Biochemist: A lone phenylalanine sits among methionines, prolines and lysines at this site on our target, an ABM domain-containing protein. The target sequence is: MMEQMTDMKSQENEVLELVMFRLKADTDPKQFIAAAGILEQLLANQIPGFVRRSLLCTEDGTSWTDLISWKDMQSAVSALKQLPATVEFKNFASMIDPQDMVMRHLIPAQKWGTES

The starting design, a 93-residue minibinder, is: NDDDEDEDDLAVLLIIILIRTELLLERQGVSSDTFDRLFRPPGVTLLRIAGQDVDEIIERARKAAERNDVDDDVVDIKVRILREIERELEEED

This is the structural model for those sequences.
């Protein structure tokens, strides 16, 4: 009984934070990516429950997505409370057009593809 | 009065983030009364960032909230709390 303690259920608490946006006019994408990288160091080193992050954009570079995987919803919520006070987050977020920003927190309903 | 457009943009973004945080906490079973207490400290920070532009920032936040599936009723509640904090800060002066 003890030996069958598989991790099959460990991924069911995963929360995906999807943030879709455009950058402010005249924003240099290289500066934006650099600010995102500084924020990444904070996330990876100091924010509990952070799992992974992908910063994505369309081929024409006009529409961006920051996709963040969290261990659970409590971790995602805790991060949303902490980050706005940090310089790293403020510098990153100041380049985003708030009128076009959409934020969602998603629970994996079903996954295909096995990670083995 | 500072017309810094970047500070106003940040305030709008922060309002949306705070509203999303409340919706997530409600799904965790946290009551709205508890969230109202948690919202007051960041509400004070937001009002100081917004300065004299609060009305404009709230209107922009309403438009952004529609894209984030936030009902106007939820926004109205947060606006009321912000106005209460604003009044309390003025009375302290």
């Amino acid at each position: 009984m003890m030996e069958q303690m598989t991790d099959m259920k460990s991924q069911e608490n995963e929360v995906l934070e999807l943030v879709m946006f455009r950058l402010k006019a005249d924003t240099d994408p290289k500066q934006f990516i650099a600010a995102a990288g500084i924020l990444e160091q904070l996330l990876a080193n100091q924010i509990p429950g952070f799992v992974r992050r992908s910063l994505l954009c369309t081929e024409d570079g006009t529409s961006w997505t920051d996709l963040i995987s969290w261990k659970d919803m409590q971790s995602a919520v805790s991060a949303l409370k902490q980050l706005p006070a940090t310089v790293e987050f403020k510098n990153f977020a100041s380049m985003i057009d708030p009128q076009d920003m959409v934020m969602r927190h998603l629970i994996p309903a079903q996954k295909w593809g096995t990670e083995s | 009065n500072d017309d810094d457009e970047d500070e106003d943009d940040l305030a709008v973004l922060l309002i949306i983030i705070l509203i999303r945080t409340e919706l997530l906490l409600e799904r965790q079973g946290v009551s709205s009364d508890t969230f109202d207490r948690l919202f007051r400290p960041p509400g004070v920070t937001l009002l100081r960032i917004a300065g004299q532009d609060v009305d404009e920032i709230i209107e922009r936040a309403r438009k952004a909230a529609e894209r984030n599936d936030v009902d106007d009723d939820v926004v109205d509640i947060k606006v009321r709390i912000l106005r209460e904090i604003e009044r309390e800060l003025e009375e302290e002066d």

How do they meet?

Structural biologist: All structures and binding effects here are computed, with none measured at the bench. The binder's first helix lies along a largely hydrophobic surface that includes that phenylalanine, target Phe89, while its third helix hydrogen-bonds to the target backbone. Each variant is made from, and compared with, the best design so far.

Biochemist: What does Leu38→Met do?

Structural biologist: Leu38, in the binder's second helix, only grazes target Lys81. The mutation gives a predicted loss. No reliable bound arrangement emerges, and so faint a contact does little to explain why.

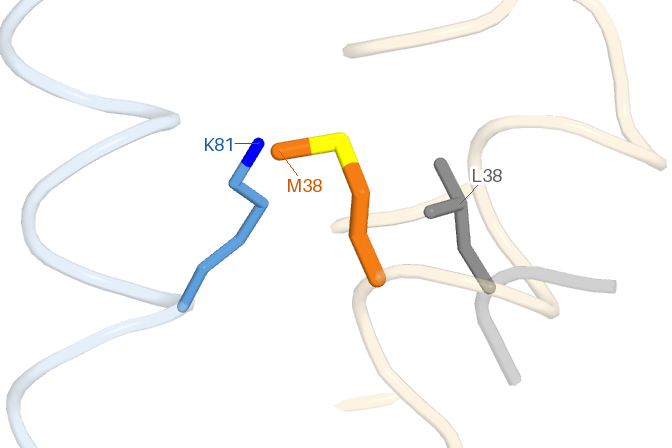
Leu38→Met beside target Lys81, with the old side chain gray, the new one orange and target residues blue. The close-ups each come from a single predicted structure, whose polar contacts are dashed; a bond that most other predictions lack is treated as absent in the text.

Biochemist: What about Ile17→Met, Arg67→Ala and Asn68→Met together?

Structural biologist: Ile17, in the first helix, rests against target Leu80 and Phe89. In the third, Arg67 hydrogen-bonds to the target backbone at Gln99, and Asn68 at Met101 and Met103. Computed binding goes down, and the binder's placement is uncertain. Neither alanine nor methionine can reproduce those side-chain hydrogen bonds, which may be the cost.

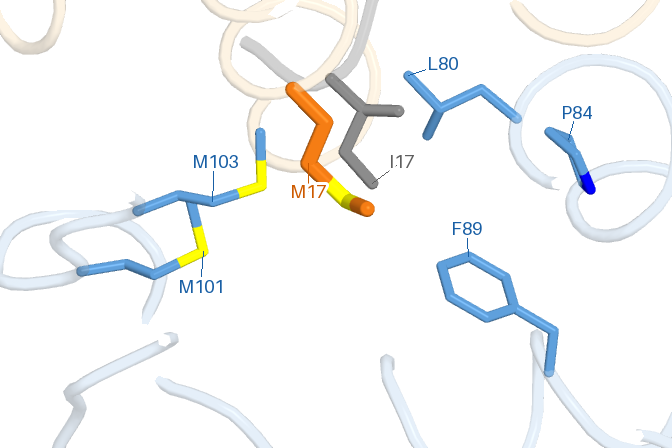
Ile17→Met among target Leu80, Phe89 and Met103.

Biochemist: And Ile17→Met paired with Val12→Asn?

Structural biologist: Ile17 has the same neighbours, and Val12, earlier in that helix, lies against target Pro98. Predicted affinity is lower, with no dependable contacts to inspect. Polar asparagine may be a poor partner for the proline ring, though its effect isn't isolated.

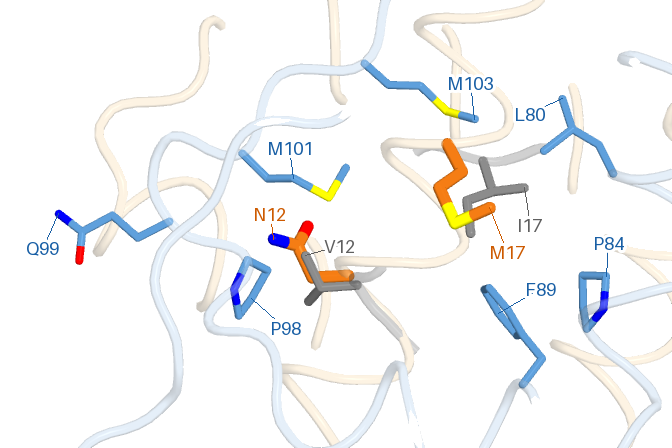
Ile17→Met and Val12→Asn with target Leu80, Phe89 and Pro98.

Biochemist: How do Ala64→Leu and Asn68→Glu fare in the third helix?

Structural biologist: Ala64 brushes target Pro98, while Asn68 makes its backbone bonds and touches target Val102. The pair is predicted to be harmful, leaving the complex poorly defined. Glutamate lacks asparagine's hydrogen-bond donor, and leucine needs more room than alanine, so either could be responsible.

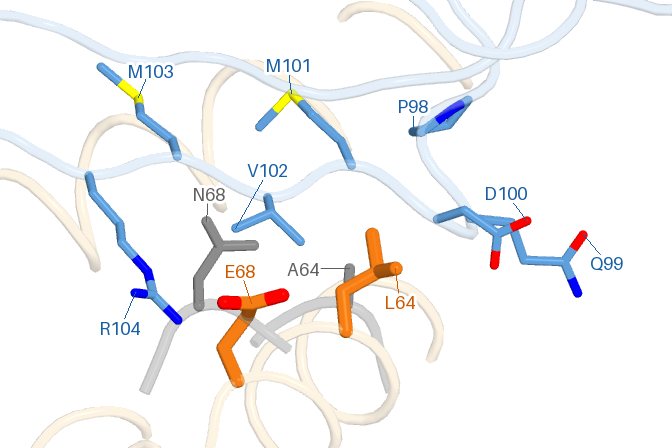
Asn68→Glu and Ala64→Leu along target Pro98 through Arg104.

Biochemist: What happens with Leu24→Ser and Ala64→Lys?

Structural biologist: Leu24, in the first helix, nestles against target Met73, Val77 and His105, and Ala64 skims target Pro98. This is a predicted loss, without a trustworthy placement. Small, polar serine would probably leave the surface under Leu24 uncovered, although the lysine may contribute.

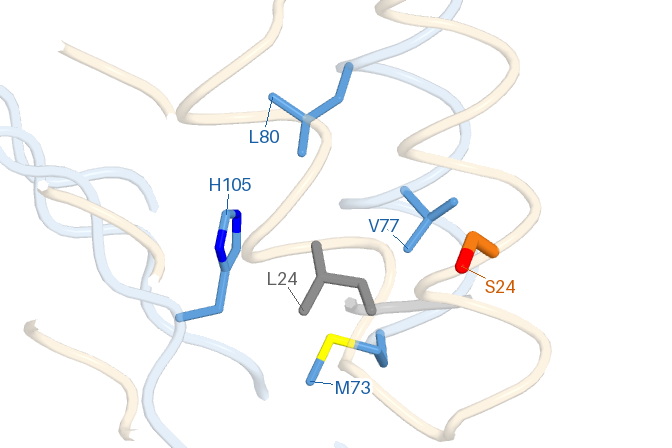
Leu24→Ser, overlaid on the earlier design's pose, near target Met73, Val77 and His105.

Biochemist: And Val12→Leu, Leu24→Asp and Asp69→Ser?

Structural biologist: Val12 meets target Pro98, Leu24 covers that same patch, and Asp69, in a binder loop, forms a salt bridge with target Arg104. Computed binding falls, and the new contacts are unclear. Putting a charge on a mostly nonpolar patch and removing a salt bridge are both plausible costs.

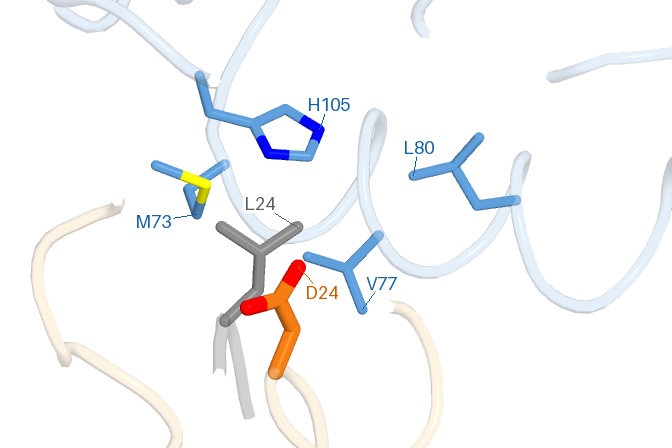
Leu24→Asp with target Met73, Val77 and His105.

Biochemist: What about Leu18→Ile alone?

Structural biologist: Leu18, in the first helix, has no consistent target contact. Predicted affinity is lower, and the binder has no clear position, so contacts offer no explanation. The starting design remains the best so far.

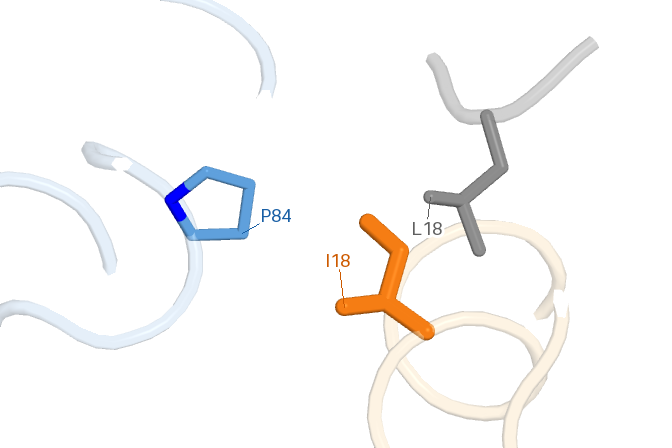
Leu18→Ile, superimposed on the earlier design's pose, near target Pro84.

Biochemist: How about Leu14→Ile with Arg60→Ser?

Structural biologist: Leu14, in the first helix, leans on target Pro84, and Arg60, in the third, has a backbone hydrogen bond with target Gln99. The variant brings a predicted loss and an uncertain complex. Isoleucine branches nearer the backbone than leucine and may fit this helical position less well, but the serine could also matter.

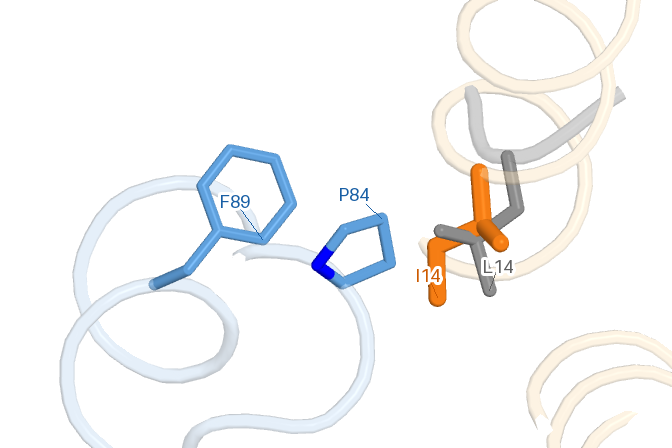
Leu14→Ile beside target Pro84 and Phe89.

Biochemist: What comes of Ile17→Met with Leu24→Tyr?

Structural biologist: Ile17 touches target Leu80 and Phe89, and Leu24 touches target Met73, Val77 and His105. Computed binding goes up, making this the best design so far. Met17 keeps both partners and also reaches target Met103, while Tyr24 retains target Met73 and His105. Binder Leu10, Leu14 and Leu18 gain contacts with target Ala93, Phe89 and Leu80, respectively. A flexible chain and a broad ring may together seat the helix better. Methionine also appears in two losing variants, so it can't take the credit alone.

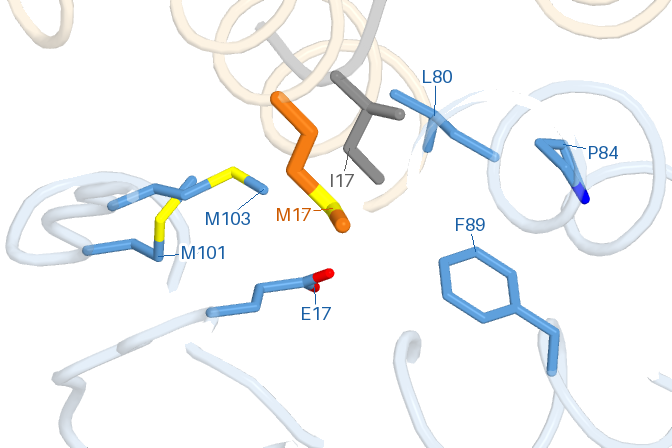
Ile17→Met with target Leu80, Phe89, Met101 and Met103.

Biochemist: On that background, what do Val12→Asn and Arg20→Leu do?

Structural biologist: Val12 contacts target Pro98. Arg20, also in the first helix, lies against target Met103 and hydrogen-bonds to its backbone, close to the like charge of target Arg104. There is a large predicted loss, with no reliable placement. Both variants containing Asn12 lose, which casts suspicion on it, although the arginine's hydrogen bond disappears too.

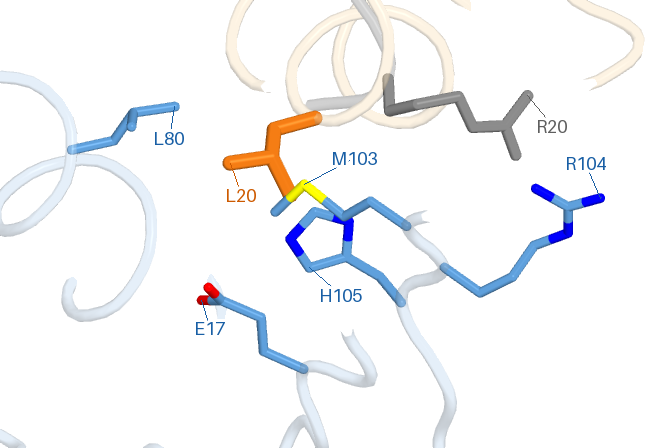
Arg20→Leu, overlaid on the earlier design's pose, near target Met103, Arg104 and His105.

Biochemist: And Leu14→Ile, Phe39→Leu and Gln52→Leu?

Structural biologist: Leu14 now touches target Pro84 and Phe89. Phe39, in the second helix, and Gln52, in a loop, have no lasting target contacts. Predicted affinity is far lower, and the interface is unresolved. A second loss involving Ile14 suggests that leucine's shape matters there, though the other mutations might disturb the binder's own fold.

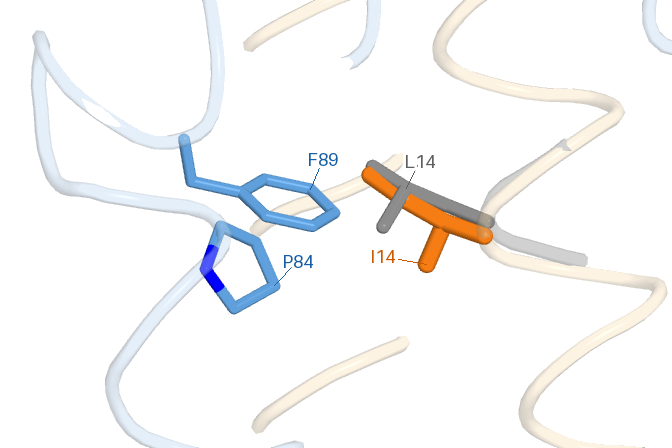
Leu14→Ile with target Pro84 and Phe89.

Biochemist: What about Asn1→Ser, Pro42→Met and Lys63→Arg?

Structural biologist: Terminal Asn1 and third-helix Lys63 make no regular contact, while Pro42, in the second helix, just brushes target Leu80 and Pro84. The combination is predicted to be helpful, and all three carry forward. Met42 settles against target Lys81 and Pro84, Arg63 grazes target Gln99, and Ser1 stays free. Binder Leu10, Met17 and Thr45 lose their respective contacts with target Ala93, Phe89 and Pro84. Methionine offers more reach than proline and suits a helix better, a plausible but unisolated cause.

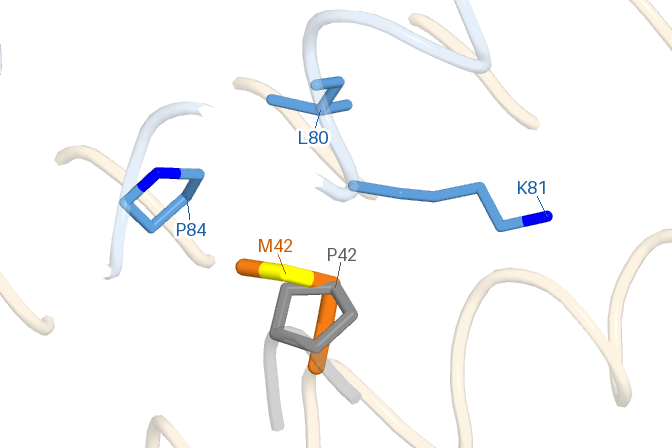
Pro42→Met near target Leu80, Lys81 and Pro84.

Biochemist: How do Leu13→Glu and Leu14→Phe compare with that design?

Structural biologist: In it, Leu13 rests on target Ile96, and Leu14 on target Pro84 and Phe89. Computed binding drops sharply, leaving no credible bound model. Burying glutamate would mean stripping water from a charge, and phenylalanine may be too bulky next door. Either could unseat the first helix.

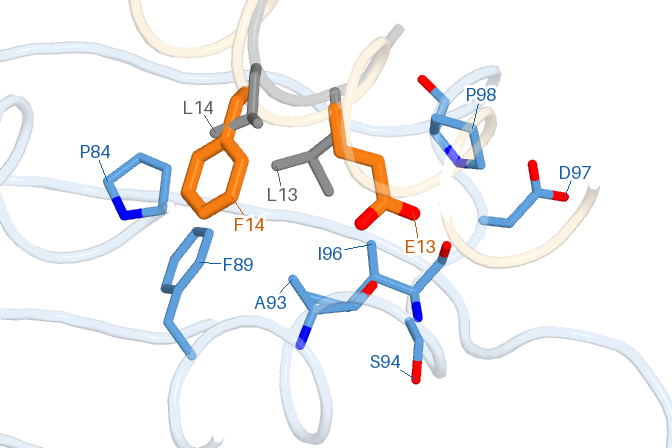
Leu13→Glu and Leu14→Phe, placed on the earlier design's pose, with target Pro84, Phe89 and Ile96.

Biochemist: What happens when Leu18→Ile and Arg20→Leu come together?

Structural biologist: Leu18 only skims target Leu80, and Arg20 still touches target Met103 and bonds to its backbone. The result is a predicted gain, and both mutations are kept. Ile18 sits against target Leu80, while Leu20 keeps the contact with target Met103 without the hydrogen bond. Nonpolar packing may compensate for that bond. Yet Ile18 loses alone in the starting design, and Leu20 loses alongside Asn12, so their value seems to depend on the surrounding sequence.

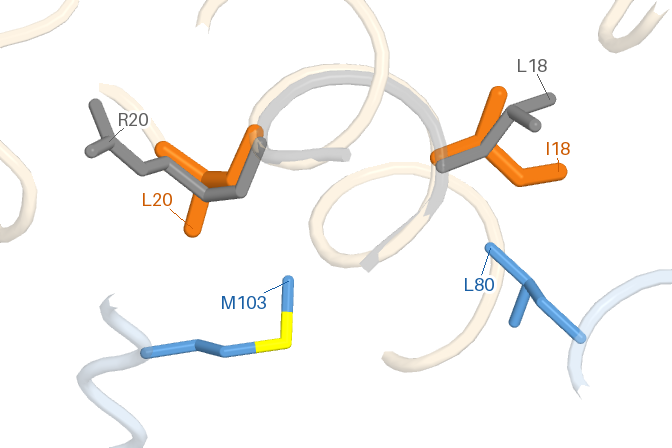
Arg20→Leu and Leu18→Ile with target Leu80 and Met103.

Biochemist: And Thr21→Leu?

Structural biologist: Thr21, in the first helix, contacts target Leu80 and His105. The mutation is predicted to be harmful. Leu21 keeps both partners and adds target Val77, so the contacts don't explain the loss. Perhaps the larger side chain crowds the interface.

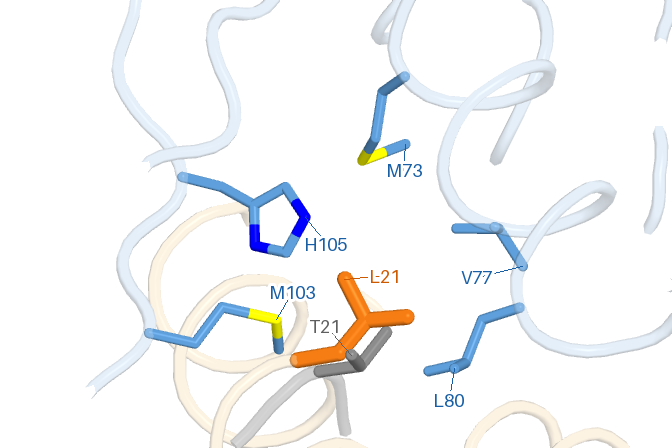
Thr21→Leu among target Val77, Leu80 and His105.

Biochemist: What does Glu7→Gln do?

Structural biologist: Glu7, early in the first helix, has no persistent partner on the target. Predicted affinity is higher, and this becomes the best design so far. Gln7 has no such partner either, so any explanation is indirect. Removing a charge might ease repulsion within the binder's very acidic opening stretch.

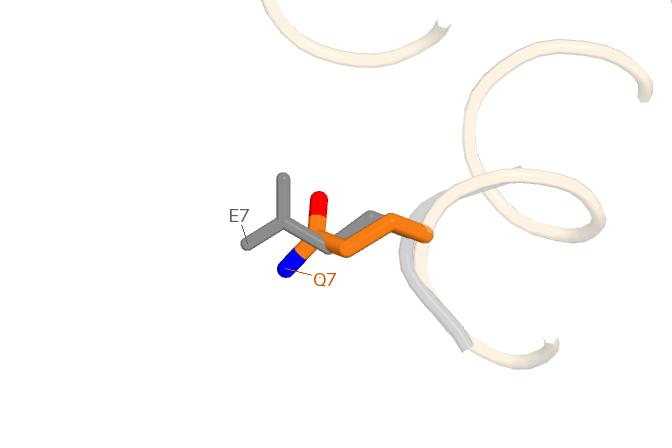
Glu7→Gln, with no target residue near enough to draw.

Biochemist: What about Arg63→Glu with Ala64→Thr?

Structural biologist: Both original residues lightly touch target Gln99, and Ala64 also brushes target Pro98. Computed binding goes down. Glu63 still grazes target Gln99, and Thr64 hydrogen-bonds to the target backbone at Pro98 and Gln99. Binder Met42 and Asn68 gain target Leu80 and Val102, respectively, but binder Ile18 loses its contact with that leucine. The shifted packing or the charge reversal may outweigh the new bonds.

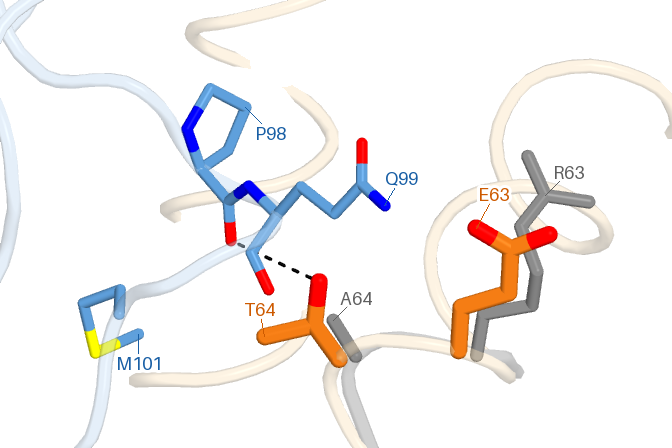
Ala64→Thr and Arg63→Glu near target Pro98, Gln99 and Met101.

Biochemist: Which design is best overall?

Structural biologist: The one carrying Asn1→Ser, Glu7→Gln, Ile17→Met, Leu18→Ile, Arg20→Leu, Leu24→Tyr, Pro42→Met and Lys63→Arg. It shows a large predicted gain over the start, and its interface is modelled with confidence. Its sequence is: SDDDEDQDDLAVLLIIMIILTELYLERQGVSSDTFDRLFRPMGVTLLRIAGQDVDEIIERARRAAERNDVDDDVVDIKVRILREIERELEEED

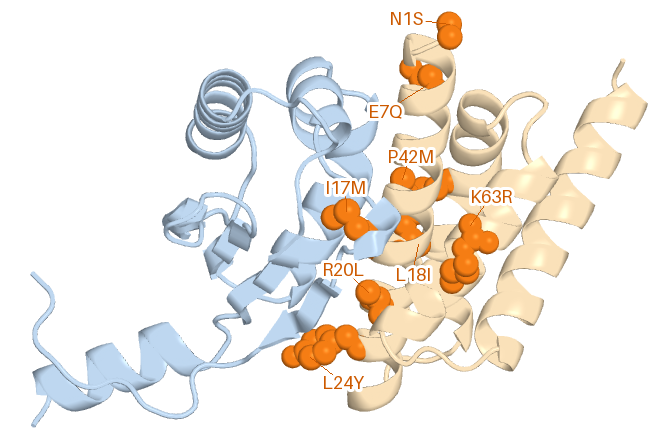
The whole final complex, with the target pale blue, the binder pale orange and side chains that differ from the start as orange spheres.

Biochemist: So what does this target want from a binder?

Structural biologist: The predictions favor a long hydrophobic face on the first helix. Binder Val12, Leu13 and Ile16 cover the patch formed by target Ala93, Pro98 and Met101, and Leu14 meets target Pro84 and Phe89. Binder Met17, Ile18 and Leu20 between them cover target Leu80 and Met103. Threonine is preferred to leucine at binder position 21, and a large side chain such as tyrosine suits position 24, against target Met73 and His105. From the second helix, Leu38 and Met42 extend the packing over target Val77, Lys81 and Pro84.

Polar contacts border this face. Binder Asp6 and Asp9 pair with target Lys24, binder Arg67 pairs with target Asp100, and both Arg67 and Asn68 hydrogen-bond to the target backbone.

The predictions disfavor variants with small polar or acidic residues at binder positions 12, 13 or 24, a reshaped Leu14, or a replaced Asn68, although those warnings all come from combined mutations. They favor side chains that fit together, since an added contact or hydrogen bond can still accompany lower computed affinity.